# Reading an antibody interface on a bacterial Fido domain

A lone tryptophan stood out in the binding site on this bacterial Fido domain-containing protein. It sat on a helix that mixed glutamates with aliphatic side chains, and an antibody Fv was modelled against that helix and its neighbours.

Target: MNWITIEELILIHEWVIKETGGVHGITNPGGLESALTRPFTTFKGQGLFPDLWSKVAALIHSLVSFHPFADGNKRTALVAADVWSVAFLQGQKGACPL

Starting Fv: VH: QVQLVQSGAEVKKPGSSVKVSCKASGYTFSFYHTHWVRQAPGQGLEWIGYIDPYNGYTEYNQNFKDKATITADESTNTAYMELSSLRSEDTAFYFCARLRGMSAYWGQGTTVTVSS VL: DIQLTQSPSSLSASVGDRVTMSCKSSQSVYHSNLRIDLLAWYQQKPGKAPKLLIYWASDLQSGVPSRFSGSGSGTDFTLTISSLQPEDIATYYCHQSYRGYTFGGGTKLEIK

Backbone model:
Amino acid sequence: MNWITIEELILIHEWVIKETGGVHGITNPGGLESALTRPFTTFKGQGLFPDLWSKVAALIHSLVSFHPFADGNKRTALVAADVWSVAFLQGQKGACPL
Amino acid sequence: QVQLVQSGAEVKKPGSSVKVSCKASGYTFSFYHTHWVRQAPGQGLEWIGYIDPYNGYTEYNQNFKDKATITADESTNTAYMELSSLRSEDTAFYFCARLRGMSAYWGQGTTVTVSS
Amino acid sequence: DIQLTQSPSSLSASVGDRVTMSCKSSQSVYHSNLRIDLLAWYQQKPGKAPKLLIYWASDLQSGVPSRFSGSGSGTDFTLTISSLQPEDIATYYCHQSYRGYTFGGGTKLEIK
Repeated sequence: MNWITIEELILIHEWVIKETGGVHGITNPGGLESALTRPFTTFKGQGLFPDLWSKVAALIHSLVSFHPFADGNKRTALVAADVWSVAFLQGQKGACPL
Repeated sequence: QVQLVQSGAEVKKPGSSVKVSCKASGYTFSFYHTHWVRQAPGQGLEWIGYIDPYNGYTEYNQNFKDKATITADESTNTAYMELSSLRSEDTAFYFCARLRGMSAYWGQGTTVTVSS
Repeated sequence: DIQLTQSPSSLSASVGDRVTMSCKSSQSVYHSNLRIDLLAWYQQKPGKAPKLLIYWASDLQSGVPSRFSGSGSGTDFTLTISSLQPEDIATYYCHQSYRGYTFGGGTKLEIK
């Protein structure tokens, strides 16, 4: 799998709070799980977010909307999108240790 | 409070297998990789592999690909490591652990002794 | 695979001494987007599980005495104990989580 995992997203959130302040913690675990799975949602056998950038946009929107963390949801979404996009553009499946 | 509690010591004969368990509590088990680490007597720490309990994905140190099989049961918050075709050099402490980020948590360790 | 080489393999010092030990990585463990080195230091006492001291090369874990510090970046890292205490007898391991999850060979610290 070459998509961001829940653990990688939690690591990014830890970093965001450490660097920019706010409260650590996951306040909506179901929302966190949903944010990572939503980009791969299908309808009638077809992906609702068929390309890379629509998947990234769905992830960002879900993290902001579902508010899975206590603080820093938008900052975490932007950093996660950046980390994942760099890994994909460089062709580095599983190369990002996050 | 995060805890990883491992199954008890095992004494096994060469050629057999052993399955060590690691029960997690105090956190959402499926959100974190569970790692296994070996330490032979008087030796250093050696990473074996991990499982992502959410989707069952595993990754192994190349040296353990034919030795270890890591599994997880989300319903019991338990990870397992099975060692096959045991040899005397598999005698070691085996730890489960949560290793990435600002925090680390280790099980208490399980001694596996392989002797005739 | 990223190899971590620790030196010295063993070290003997007196209470109160400043102690340093080295960890060198065969490849950079620096994550450019996050601007952190994915390198940690663990302390292990006989018969016990390892204890995290330092994460991201230089950040001190909660509850760890301030005499411990980590420094370095990229491939060269140092753990320092500013004033050695008797309870610091242990083996110290570096660990990288950048690509794979490699441990160094350890530095065994003894008190004279």

Nothing was measured at the bench: the structures and all changes in binding were computed predictions. Numbering is sequential along each chain. Binder residues are marked VH or VL, and unmarked residues belong to the target.

At the start, VL surrounded the tryptophan, W15, and reached K18, D82 and V83. VH covered the helix from I6 to E14, along with a patch around P29 and the terminal L98. This design was the first baseline.

## 1. VH R100T

VH R100, in CDR-H3, lay against L11 and L98 and hydrogen-bonded to the L98 backbone. With threonine there, the candidate was expected to be a far weaker binder and was dropped. No reliable pose emerged, so there were no new contacts to read. Threonine was presumably too short to span the helix and the target's tail.

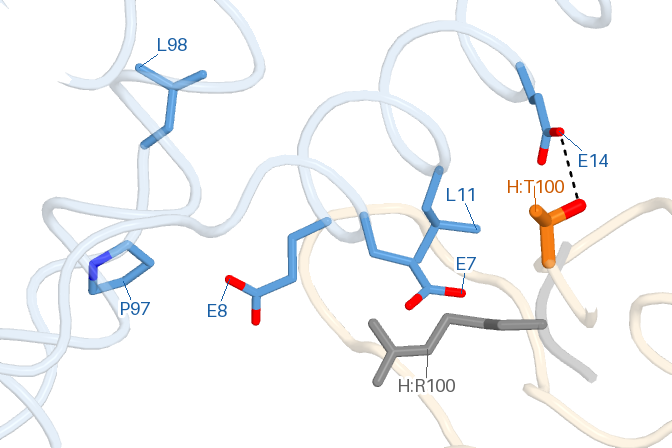
VH R100T near E7, E8, L11, E14 and L98, with the old side chain gray, the new one orange and target residues blue. Dashes in these pictures mark polar contacts in a single prediction; the text follows the consensus of the predictions, so the two can differ.

## 2. VH F31I

In CDR-H1, VH F31 nestled among I6, I10, I26, P29 and L32. Isoleucine was expected to make a weaker binder, and the baseline stood. It kept I6, I26 and P29 and reached E33, but lost I10 and L32. Although neighbouring residues gained contacts, the smaller side chain probably left this hydrophobic patch underfilled.

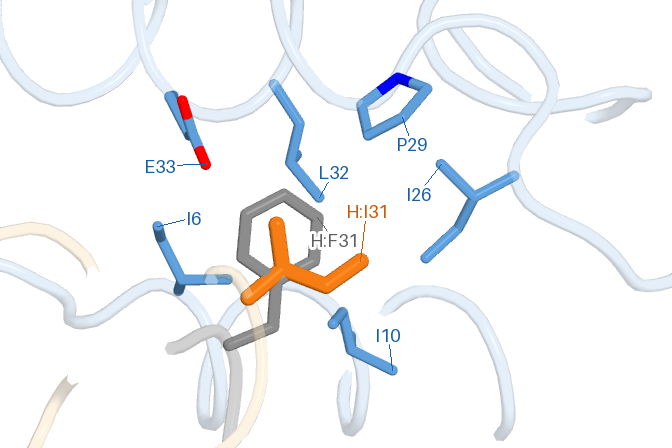
VH F31I among I6, I10, I26, P29, L32 and E33.

## 3. VL S32Y

VL S32, in CDR-L1, had no consistent contact with the target. The tyrosine candidate was expected to be a stronger binder and became the baseline. The new ring made no lasting contact either, so the contacts did not explain the gain.

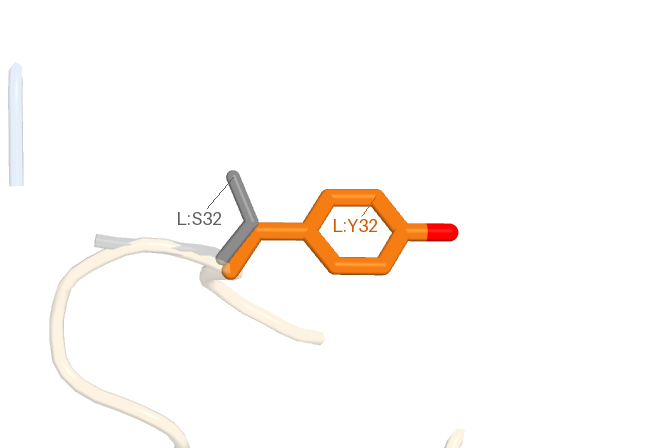
VL S32Y, with no target residue near enough to draw.

## 4. VH F31L/H33V

Two CDR-H1 residues changed together: VH F31 on the hydrophobic patch, and VH H33, which hydrogen-bonded to E7 through both backbone and side chain. The expectation was a much weaker binder, and neither substitution was kept. Leucine lost I10, while valine still touched E7 but made neither hydrogen bond. Poorer filling and lost polar pairing may both have mattered, but their shares could not be separated.

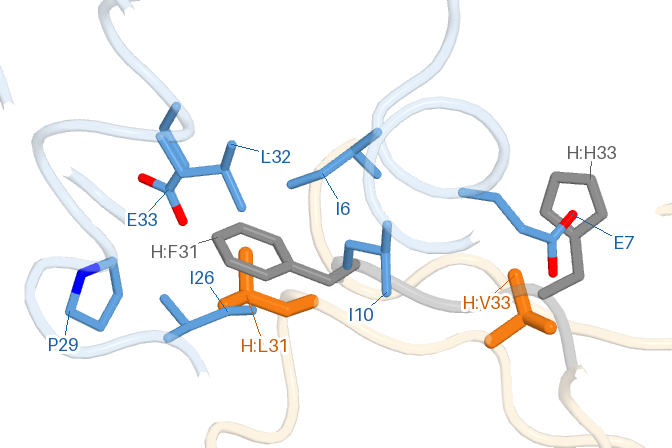
VH F31L/H33V beside I6, E7, I10, I26, P29 and L32.

## 5. VH T28I/H33Y

VH T28, also in CDR-H1, only grazed P29, while VH H33 held E7. This pair was expected to give a stronger binder, and both substitutions joined the baseline. Isoleucine settled against P29. Tyrosine kept the packing and backbone hydrogen bond with E7, but traded the side-chain bond for one to T5. Either the added nonpolar contact or the longer reach could have helped.

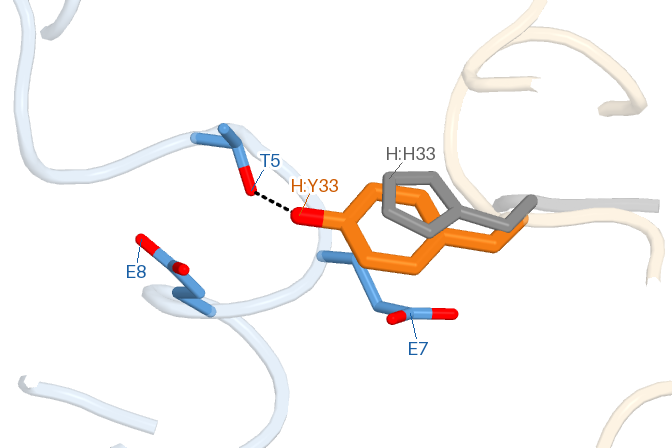
VH H33Y beside T5, E7 and E8.

## 6. VL Y55E/W56Y

The framework residue VL Y55 brushed K18, and VL W56 in CDR-L2 rested on L11, W15 and K18. The candidate was expected to be a far weaker binder and was set aside. Glutamate found no stable partner despite the nearby lysine, and tyrosine retained only K18. Losing the broad indole against L11 and W15 was a plausible cause, though the new charge may also have cost something.

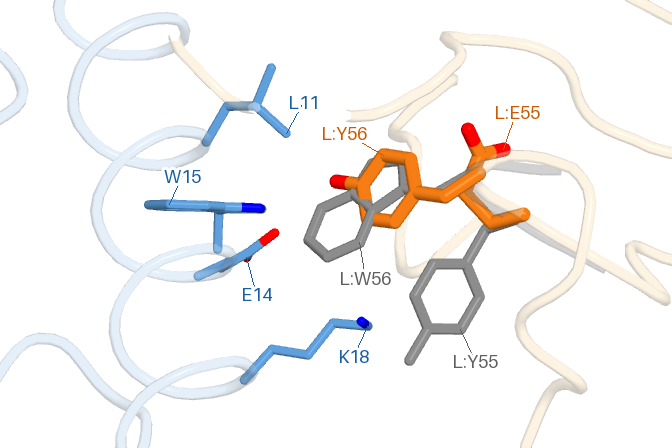
VL Y55E/W56Y near L11, E14, W15 and K18.

## 7. VH Y32N and VL Y55F

VH Y32 in CDR-H1 leaned on I10, and VL Y55 had its glancing contact with K18. A much weaker binder was expected, leaving the baseline unchanged. The Fv adopted a different pose, with asparagine just reaching N2 and phenylalanine holding no contact. The ring on I10 may have helped seat the Fv, but neither substitution was tested alone.

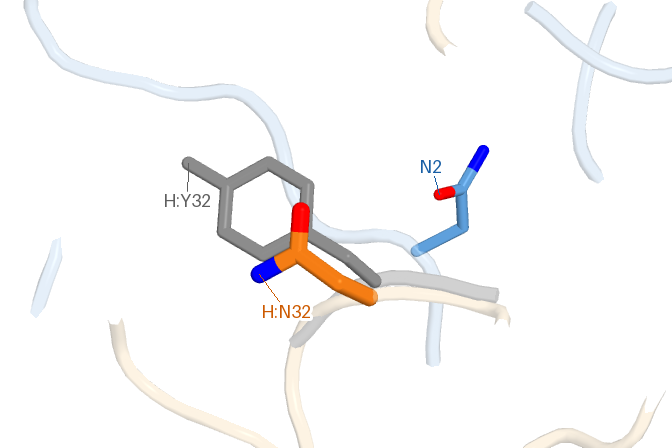
VH Y32N near N2, with the old binder superimposed on the new pose.

## 8. VL Y98F

VL Y98, in CDR-L3, skimmed A95, C96 and L98 in the target's tail. Removing its hydroxyl left predicted binding about the same, and tyrosine stayed. Phenylalanine lay against P97, while L98 gained VL H31 as a partner and lost VL L38. The hydroxyl apparently contributed little.

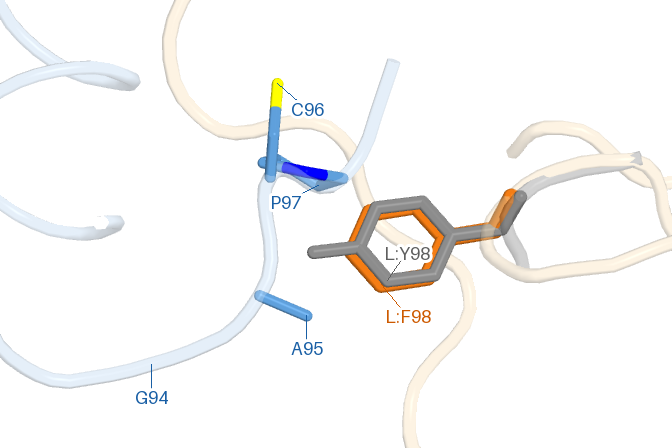
VL Y98F alongside G94, A95, C96 and P97.

## 9. VH Y33H and VL Y32S

These substitutions restored two starting residues. VH Y33 had been bonded to T5 and E7, whereas VL Y32 had no regular partner. The result was expected to be a far weaker binder, so both tyrosines remained. Histidine regained its side-chain bond to E7 but lacked T5, the pose shifted, and VL H31 lost its packing on V83 and its bond to the P97 backbone. VH I28 was still present, which suggested that it could not sustain the earlier gains alone.

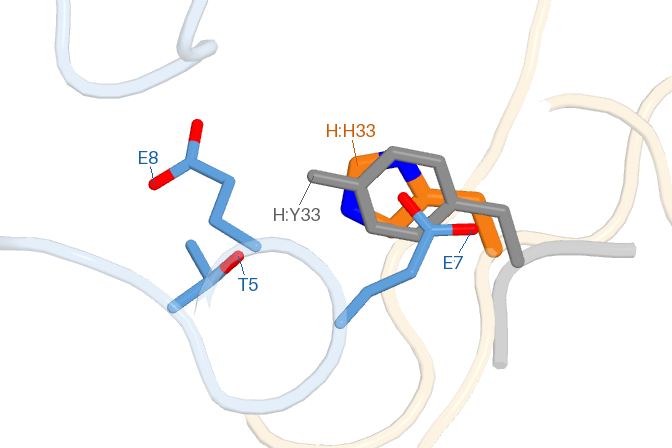
VH Y33H beside T5, E7 and E8.

## 10. VH M102P

VH M102, in CDR-H3, touched E14, K18 and H24, and its backbone hydrogen-bonded to E14. Proline was expected to yield a weaker binder and was not adopted. Of those contacts, only the packing on E14 survived. Proline has no backbone NH to donate and lacks methionine's reach, which likely accounted for the loss.

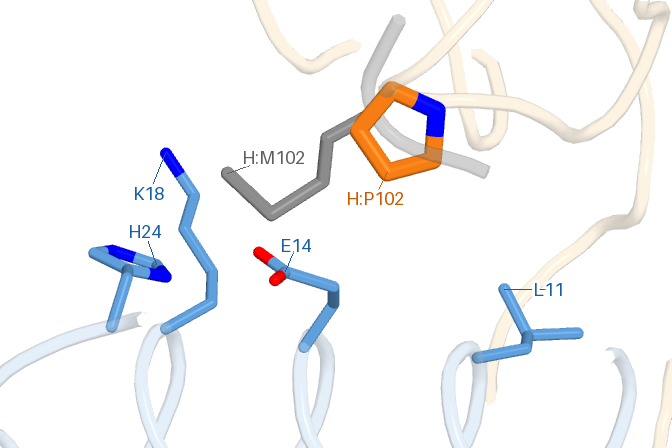
VH M102P near L11, E14, K18 and H24.

## 11. VH R100Y

In this baseline, VH R100 formed a salt bridge with E7 in addition to its contacts with L11 and L98. The tyrosine version was expected to be a much weaker binder, and arginine stayed. The ring lay on E7 and L11 and bonded to the E7 backbone, but the salt bridge and the hold on L98 disappeared. Taken with threonine, this suggested that the position needed both length and positive charge.

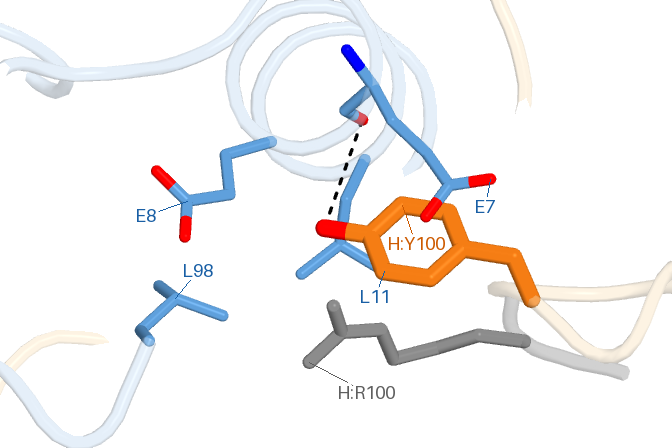
VH R100Y among E7, E8, L11 and L98.

## 12. VH Y54I

From CDR-H2, VH Y54 pressed against I6 and E33. The candidate was expected to be a weaker binder and went no further. Isoleucine scarcely reached I6 and lost E33, probably because a short, branched side chain could not cover the same surface as the ring.

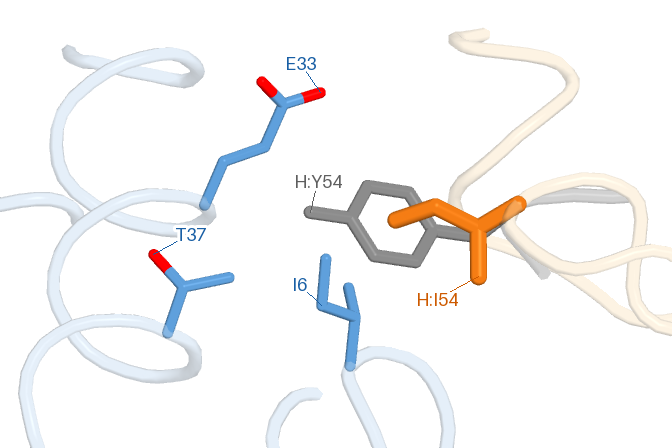
VH Y54I near I6, E33 and T37.

## 13. VL L34I

VL L34, in CDR-L1, sat against W15 and hydrogen-bonded to it through the backbone. The isomer was expected to be about as strong a binder, so leucine was retained. Isoleucine preserved both interactions and added L98. A backbone bond beside an aliphatic contact seemed tolerant of either branching pattern.

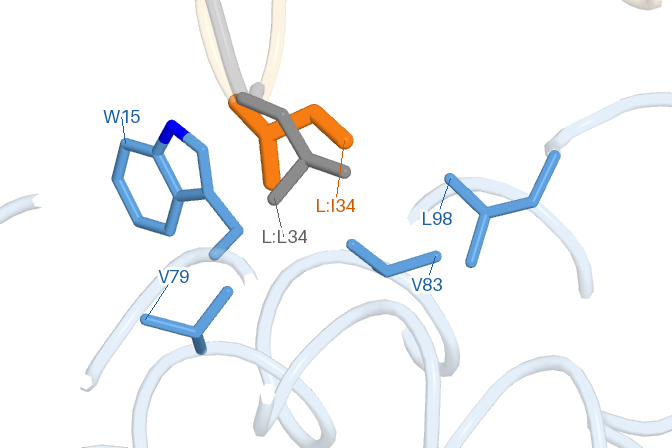
VL L34I beside W15, V79, V83 and L98.

## 14. VL N33R

VL N33, in the same loop, hydrogen-bonded to D82 and touched V83. With arginine, a stronger binder was expected, and this candidate became the baseline. The new side chain formed a salt bridge with D82 and lay against V86. Elsewhere, VL L34 picked up V83 and L98, and VH R100 paired with E8. Matching the aspartate's charge was the likely benefit, perhaps helped by these adjustments.

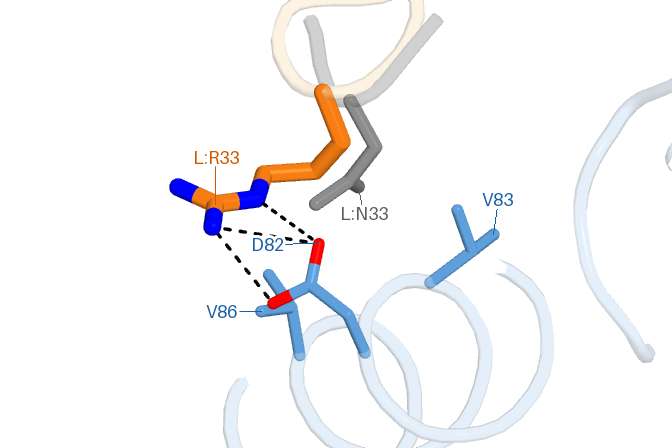
VL N33R with D82, V83 and V86.

## 15. VH Y33S

VH Y33 rested on E7, bonded to it through the backbone and also hydrogen-bonded to T5. Serine was expected to make a weaker binder, and the baseline held. It bonded to E7 through both backbone and side chain, but gave up T5 and the packing. The backbone bond between VH F31 and E7 also went, as did the bridge from VH R100 to E8. A large ring reaching T5 appeared to be worth more than another hydrogen bond to E7.

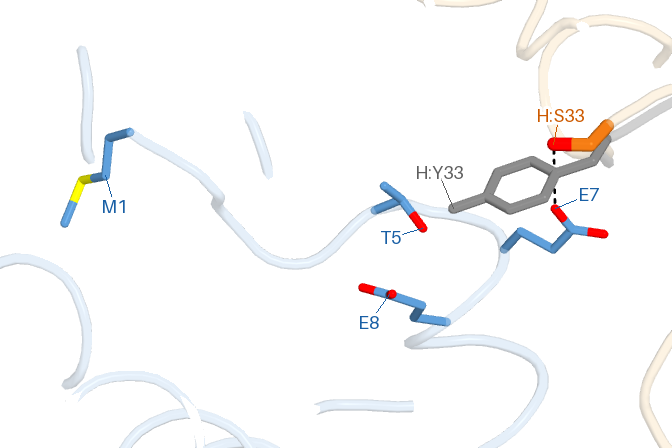
VH Y33S near M1, T5, E7 and E8.

## The resulting design and what the target favored

The best design was candidate 14, carrying VH T28I/H33Y and VL S32Y/N33R. It was expected to be a far stronger binder than the starting Fv, and its interface was predicted with confidence.

Final Fv: VH: QVQLVQSGAEVKKPGSSVKVSCKASGYIFSFYYTHWVRQAPGQGLEWIGYIDPYNGYTEYNQNFKDKATITADESTNTAYMELSSLRSEDTAFYFCARLRGMSAYWGQGTTVTVSS VL: DIQLTQSPSSLSASVGDRVTMSCKSSQSVYHYRLRIDLLAWYQQKPGKAPKLLIYWASDLQSGVPSRFSGSGSGTDFTLTISSLQPEDIATYYCHQSYRGYTFGGGTKLEIK

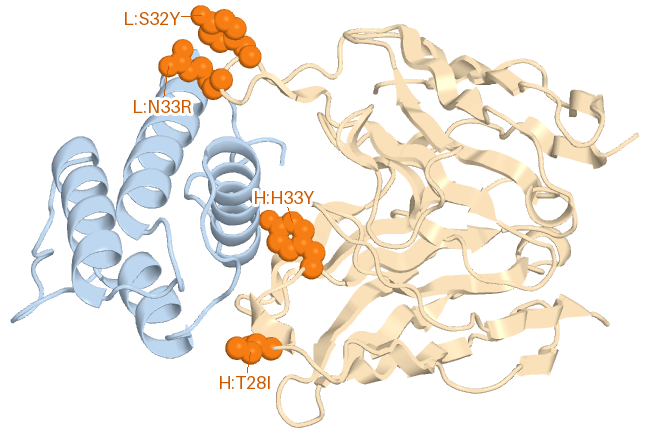
The whole final complex, with the target pale blue, the binder pale orange and side chains that differ from the start as orange spheres.

On VH, the predictions favored aromatic rings: VH F31 in the patch between I6, I10 and L32, VH Y33 across T5 and E7, and VH Y54 against I6 and E33. In CDR-H3, they favored the long, cationic VH R100 between the acidic helix and L98, and the flexible VH M102 with its backbone NH available to E14. VH I28 on P29 and VH Y32 on I10 were supported only by paired changes.

On VL, they favored arginine at VL 33 opposite D82, accepted leucine or isoleucine at VL 34 against W15, and preferred tyrosine at VL 32 for reasons the contacts did not reveal. VL W56 beside W15 and K18 looked worth keeping, again on paired evidence. The changes to avoid, by these predictions, were shrinking the well-packed aromatics, replacing the CDR-H3 arginine with a neutral residue, and placing proline where the backbone donated a hydrogen bond.